The binder covered a surface of an ABM domain-containing protein from a Chloroflexota bacterium, where helices, strands and loops formed a partly hydrophobic patch flanked by acidic side chains. All structures and binding effects were computed with a model rather than measured.

Target sequence: MSQLNTIVIHVRAEQAEEFERRWAEEELPRWKQFHTEGKFISARFYRSEFGTDERPEVAKYVIAVEVPDMAAHAAHDADPGFQEWDREADRYQPEAPLVYGGDILHSVG

Starting minibinder, 67 residues: HIETPAEKKRRKINLTGMIPFVENLIRKLKRFLEANIGKNPAAVAKLRADIAQSKATLARLKKALEQ

Co-folded model of the target and the binder:
Amino acid sequence: MSQLNTIVIHVRAEQAEEFERRWAEEELPRWKQFHTEGKFISARFYRSEFGTDERPEVAKYVIAVEVPDMAAHAAHDADPGFQEWDREADRYQPEAPLVYGGDILHSVG
Amino acid sequence: HIETPAEKKRRKINLTGMIPFVENLIRKLKRFLEANIGKNPAAVAKLRADIAQSKATLARLKKALEQ
């Protein structure tokens, strides 16, 4: 049984393109390494294109990471490179992220 | 249902990982709180509530780990 952890990041719309570029430079290589190590079973990063709480001044990005357990996720979060990027990324964010996580009860695919 | 040894081990692994995750979330929320104090009262109120809720969650996780 694996866990799916979902994070919704709020980014100032005028900084959305810069945020996407910086994220790929700063975080994507770490995701690839964690996937290679078996700590990330799968991981998705996408910009929300529609939703019920849309605001034109805020772009929303969604992270969805499947991990075998929370020890694997904690290993990612303990990485000093992640911690530095996470703190730097605050400057793009007008409000704190939404965070959800839990065991996957059922999956198809 | 009686928890198996394998289920207990997984629960302990998850609780051990959830604690630092929630601790990091609280630190992040505090950074957003400091950035909004004196500027956005609605944001401050929401952040204080989210921090309080996250601290309660952290306490429950630590207690659950002892069992």

The binder's first helix lay across this patch, with its F21 against target M70, H73 and V99, and its K28 and R31 salt-bridged to target D86 and D90.

## Candidate 1

The swaps were M to R at position 18 and F to L at position 32. Binder M18 had touched target M70, and binder F32 had covered target D90, Q93, E95 and A96. Given both swaps, the binder was predicted to bind better, and it became the running best. R18 kept target M70 and added a hydrogen bond to target Q3, while L32 retained only target D90. The added bond may have helped, though this pair alone could not assign credit.

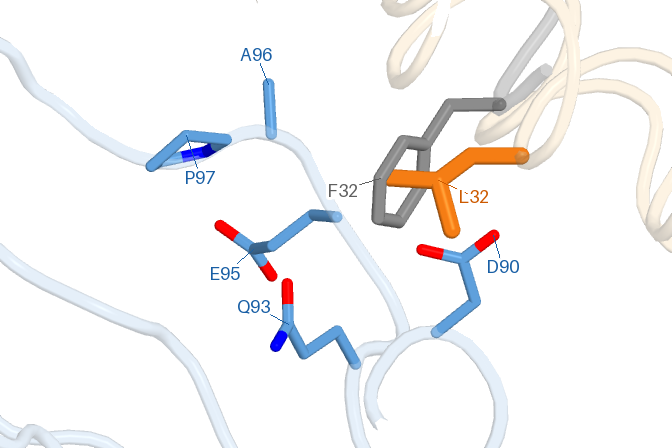
F to L at position 32, with the old side chain gray, the new one orange, and target D90, Q93, E95, A96 and P97 blue. These views use one predicted model apiece and draw its polar contacts as dashes; the text counts only contacts that most of the models share.

## Candidate 2

L to D at position 29 replaced a leucine resting against target A96. Following the swap, the modelled complex showed severely impaired binding. No reliable pose emerged, but a carboxylate was plausibly costly to bury near target D90 and E95.

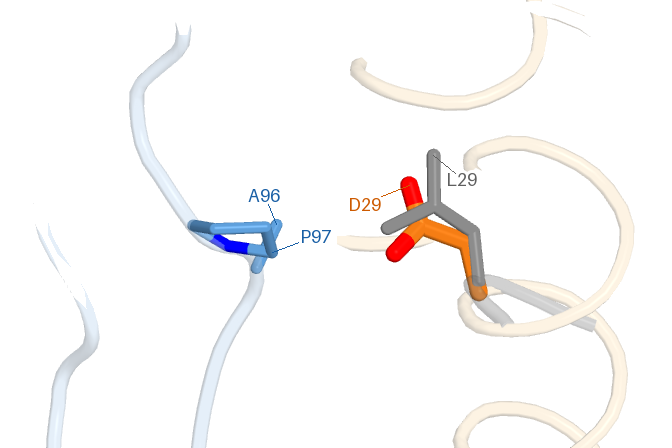
L to D at position 29, overlaid on the earlier pose beside target A96 and P97.

## Candidate 3

N to Y at position 14 came with D to W at position 50. Binder N14 had touched target Q3 and M70, hydrogen-bonding to the latter's backbone, while binder D50 had grazed target A96. The predicted interaction lost much of its strength against the running best. The binder's placement was uncertain, and either bulky ring might have disrupted the fit.

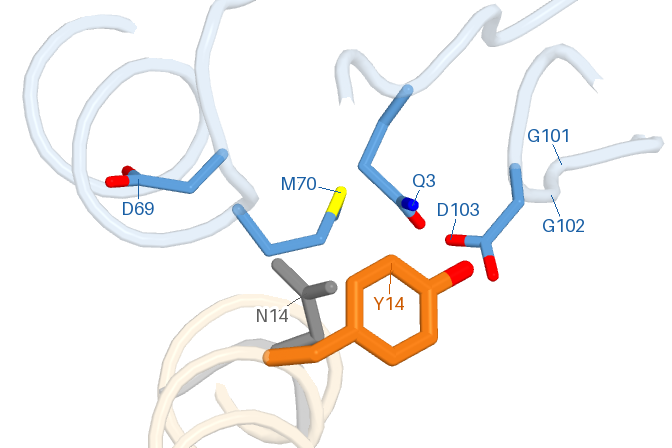
N to Y at position 14, overlaid on the earlier pose near target Q3, D69 and M70.

## Candidate 4

The swaps were N to D at position 24, which had no stable contact, and L to I at position 29, which touched target A96. Computed binding strength shrank sharply. I29 kept that contact, but D24 sat near target D77, and binder N14 lost its backbone hydrogen bond. Repulsion between the acids was a likely contributor.

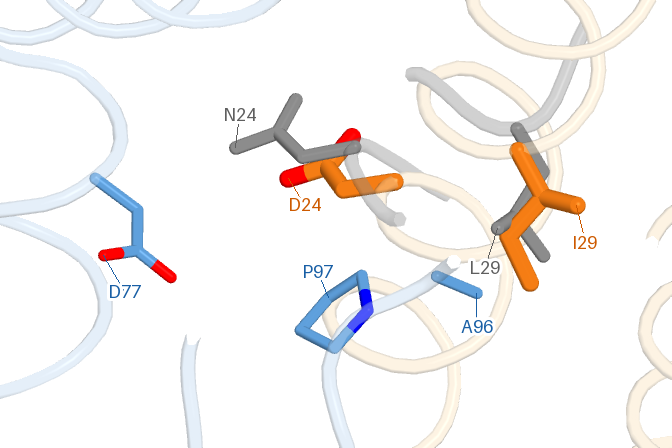
L to I at position 29 and N to D at position 24, with target D77, A96 and P97.

## Candidate 5

R to Q at position 10 replaced an arginine that only brushed target M1. The variant was expected to bind more strongly than the running best, and took its place. Q10 lightly touched target M1, P68 and D69. Binder R18 gained target N5 and G101, and binder L25 reached target V99, although binder F21 left target I7. The benefit seemed indirect, perhaps from better seating of the helix.

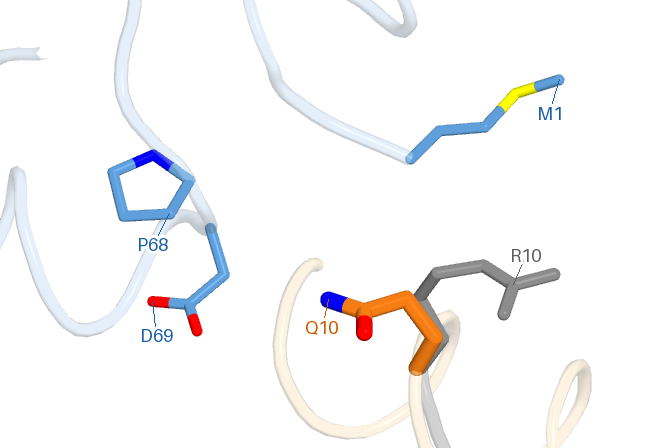
R to Q at position 10, with target M1, P68 and D69.

## Candidate 6

G to A at position 17 came with R to V at position 18. Binder G17 had skimmed target M70, A71 and A74, while binder R18 had hydrogen-bonded to target Q3 and N5 and touched target M70 and G101. The pair rendered the binder far less potent in the model. Both new side chains met target M70, but the arginine's hydrogen bonds disappeared, as did that of binder N14. Valine could not replace those bonds, and alanine may have crowded the helix.

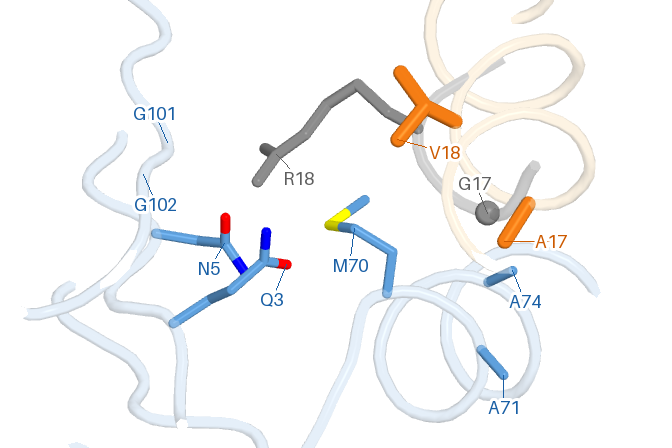
R to V at position 18 and G to A at position 17, with target Q3, N5 and M70.

## Candidate 7

The swaps were L to M at position 25 and L to Q at position 32, where the leucines had touched target V99 and D90, respectively. Given these, the binder was predicted to bind far worse. With no dependable pose, contacts could not explain the drop.

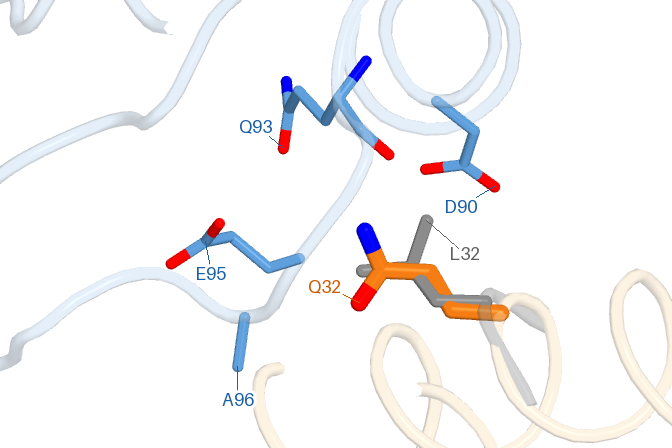
L to Q at position 32, overlaid on the earlier pose near target D90, Q93, E95 and A96.

## Candidate 8

R to M at position 18 alone replaced the arginine contacting target Q3, N5, M70 and G101. Following the swap, the modelled complex showed impaired binding. M18 held only target M70, suggesting that arginine's polar tip added something a hydrophobic chain could not.

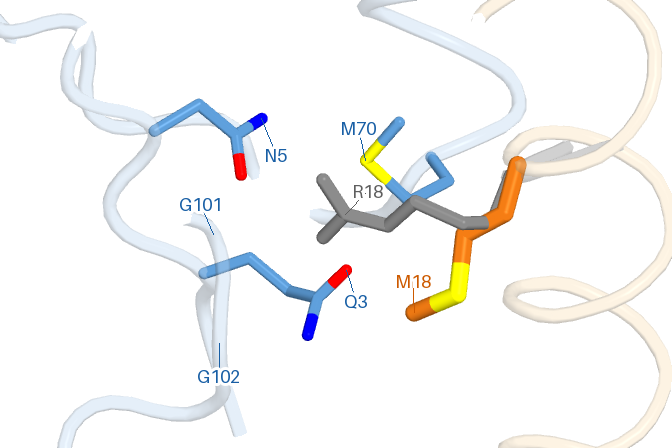
R to M at position 18, with target Q3, N5, M70 and G101.

## Candidate 9

R to M at position 18 was paired with F to M at position 21. The arginine had bonded to target Q3 and N5, and the ring had lain against target M70, H73 and V99. The predicted interaction lost a great deal of strength. M18 touched only target M70, and M21 shifted to target H73 and A74. The drop exceeded candidate 8's, suggesting that losing the ring compounded losing the arginine.

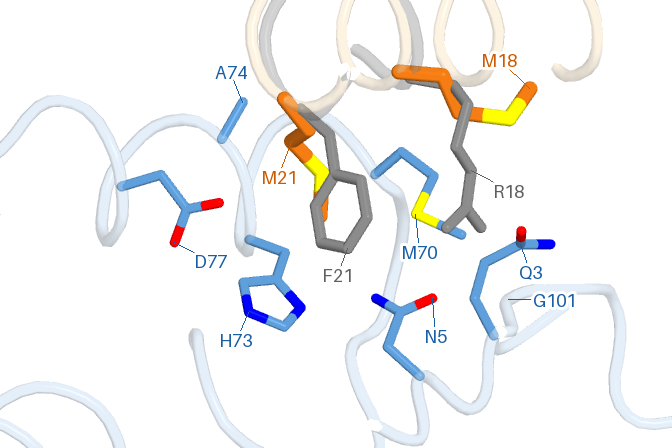
F to M at position 21 and R to M at position 18, with target Q3, M70, H73 and A74.

## Candidate 10

The swaps were I to K at position 13, beside target D69, and L to F at position 32, beside target D90. Computed binding strength shrank. Yet K13 formed a salt bridge with target D69, and F32 spread over target Q93, E95, A96 and P97. Contacts lost by binder N14 and R18 may have outweighed these gains.

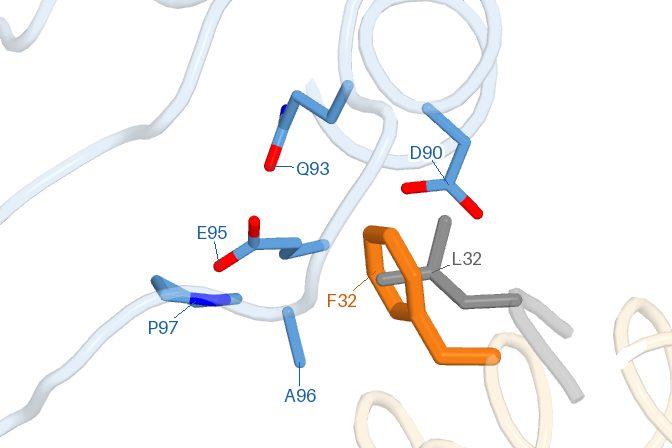
L to F at position 32, with target D90, Q93, E95, A96 and P97.

## Candidate 11

L to M at position 29 and L to T at position 32 replaced the leucines touching target A96 and D90. The variant was expected to bind far more weakly than the running best. It adopted a different pose, with M29 against target M70 and T32 just reaching it, so the pair probably undermined the original seating.

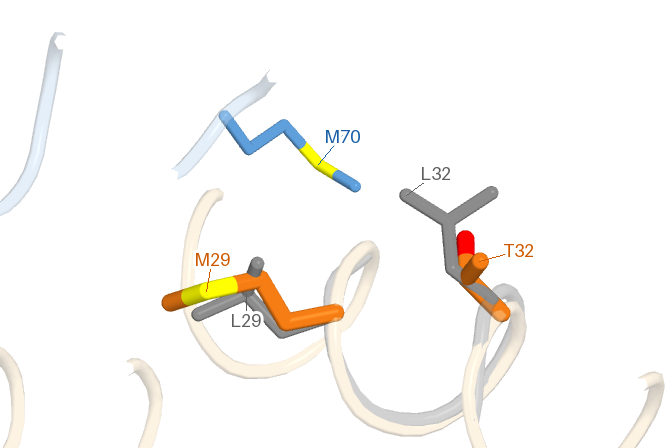
L to T at position 32 and L to M at position 29 near target M70, with the old binder overlaid on the new pose.

## Candidate 12

Q to I at position 10 came with F to H at position 21. The glutamine had brushed target M1, P68 and D69, and the phenylalanine had covered target M70, H73 and V99. The pair left the binder far less potent in the model. I10 grazed target M1, while H21 kept target H73 and hydrogen-bonded to target D77. That bond was perhaps a poor trade for hydrophobic contact.

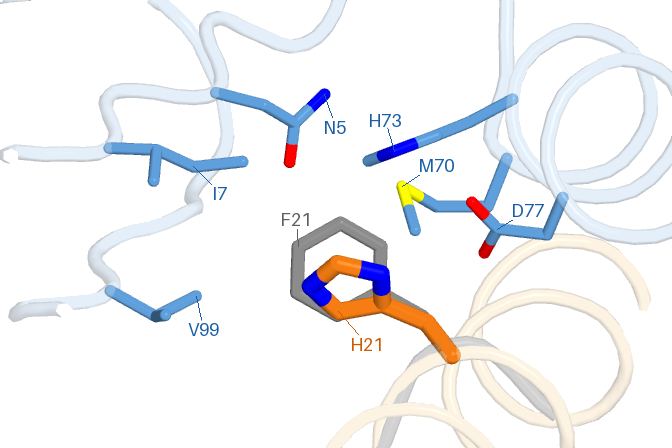
F to H at position 21, with target M70, H73, D77 and V99.

## Candidate 13

The swaps were F to M at position 21, over target M70, H73 and V99, and A to E at position 59, which had no lasting target contact. Given both, the binder was predicted to bind about as well, and the running best stayed. M21 retained target M70 and H73, and E59 found no partner. With binder R18 present, methionine apparently could stand in for the ring.

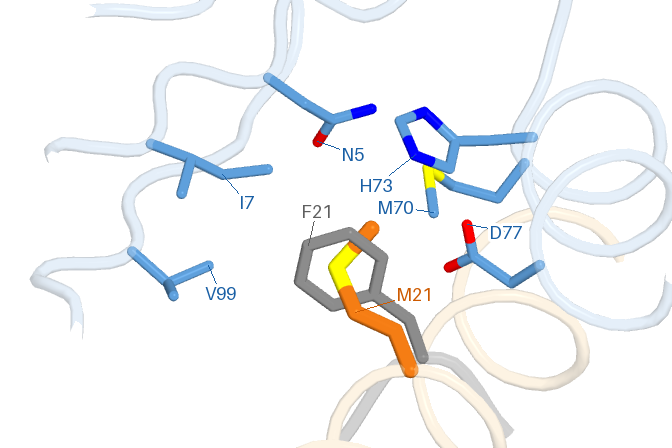
F to M at position 21, with target I7, M70, H73 and V99.

## Candidate 14

R to Y at position 18 accompanied L to Y at position 32. The arginine had reached target Q3, N5, M70 and G101, and the leucine target D90. Following the swaps, the modelled complex showed greatly impaired binding. Y18 nevertheless hydrogen-bonded to target D103, and Y32 to target D90 and Q93. Binder N14 lost its hold on target Q3 and M70, so fitting the rings may have displaced it.

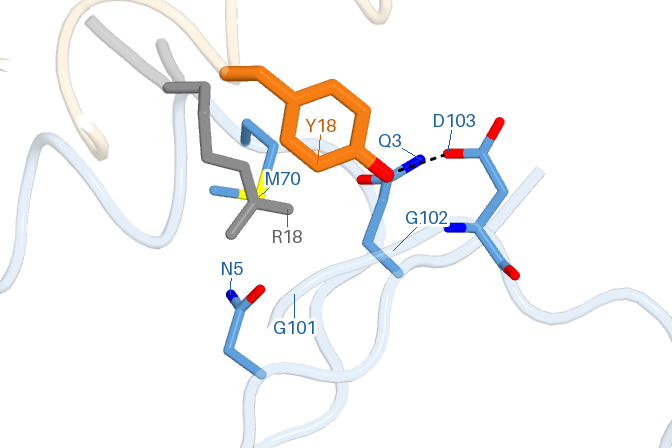
R to Y at position 18, with target Q3, M70, G102 and D103.

## Candidate 15

Q to R at position 10 came with R to A at position 31. Binder Q10 had skimmed target M1, P68 and D69, while binder R31 had salt-bridged to target D86 and D90 and leaned on target R87. The predicted interaction lost strength. R10 bonded to target M1, P68 and D103, but A31 had no stable contact, and binder F21 and L25 lost packing. The new bonds, including one from binder R27 to target D86, apparently failed to compensate.

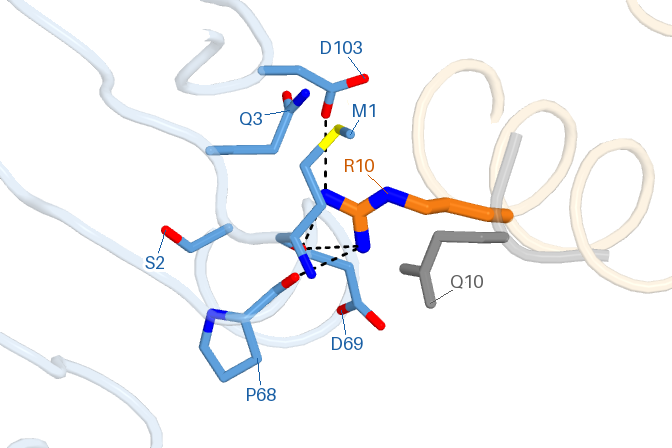
Q to R at position 10, with target M1, P68 and D103.

## Candidate 16

The swaps were F to Y at position 21 and L to F at position 25. Both old residues had touched target V99, and the phenylalanine also target M70 and H73. Computed binding strength fell steeply. No trustworthy pose resulted, leaving crowding by the enlarged neighbours as only a possible cause.

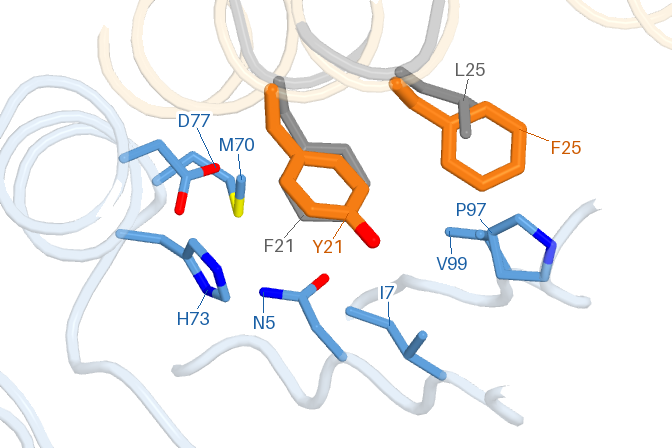
F to Y at position 21 and L to F at position 25, overlaid on the earlier pose near target M70, H73 and V99.

## Candidate 17

P to S at position 20 joined L to Q at position 29. The proline had grazed target A74, and the leucine had rested on target A96. The variant was expected to bind more strongly, and became the running best. Each new residue only brushed its predecessor's partner. Binder R18 traded target N5 and G101 for a salt bridge to target D103, while binder F21 gained target I7 and binder K28 gained target P97. Removing proline may have relaxed the helix, but neither swap was tested alone.

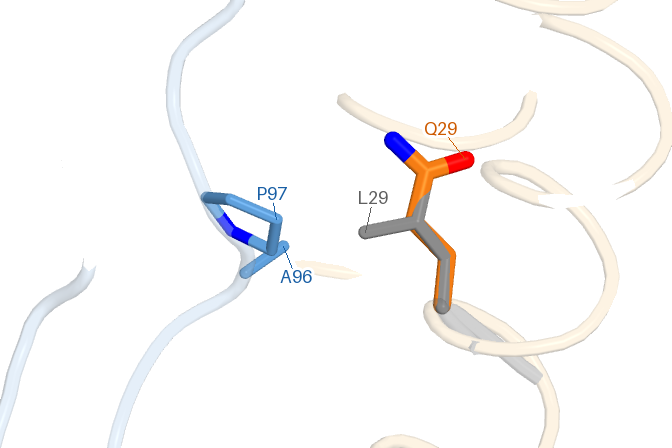
L to Q at position 29, with target A96 and P97.

## Candidate 18

R to M at position 18 replaced the arginine now engaging target Q3, M70 and D103. The swap rendered the binder less potent in the model. M18 kept only target M70, and binder N14 lost target Q3, again suggesting that the polar contacts mattered.

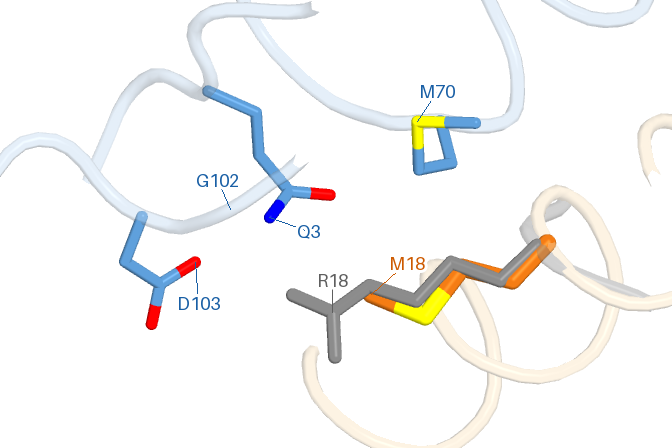
R to M at position 18, with target Q3, M70, G102 and D103.

## The overall best

Candidate 17 ranked highest, with predicted binding far better than the start's. It carried R to Q at position 10, M to R at 18, P to S at 20, L to Q at 29 and F to L at 32.

Final sequence: HIETPAEKKQRKINLTGRISFVENLIRKQKRLLEANIGKNPAAVAKLRADIAQSKATLARLKKALEQ

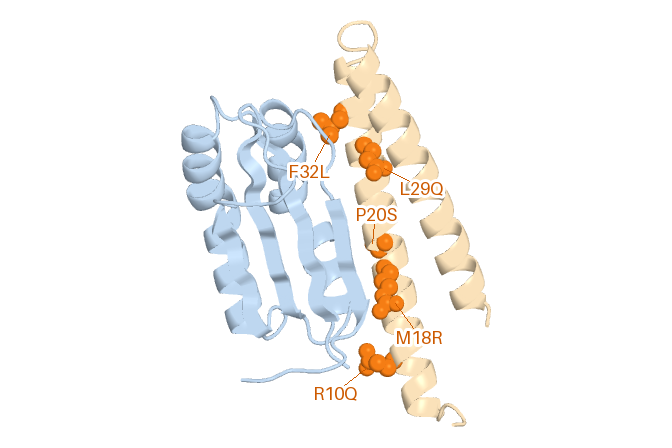
The whole final complex, with the target pale blue, the binder pale orange and side chains differing from the start as orange spheres.

## What the target wanted

The predictions favored a helix with polar anchors around a hydrophobic middle. At one end, binder I13 met target D69, binder N14 hydrogen-bonded to the backbone of target M70, and binder R18 reached target Q3 and D103. Single swaps supported arginine over methionine at binder position 18, and glutamine over arginine at 10.

In the middle, binder F21 and L25 covered target I7, H73, P97 and V99, with methionine tolerated at 21 when R18 was present. At the other end, the basic binder residues K28 and R31 paired with target D86 and D90, and binder L32 lay against target D90 and A96. Serine at binder position 20 and glutamine at 29 were favored together.

The predictions disfavored aspartate at binder position 29. On the weaker evidence of paired swaps, they also argued against an acid at 24, polar rings at 14, 18 or 21, and replacing L25, R31 or L32. Extra contacts brought no predicted gain where the existing anchors loosened.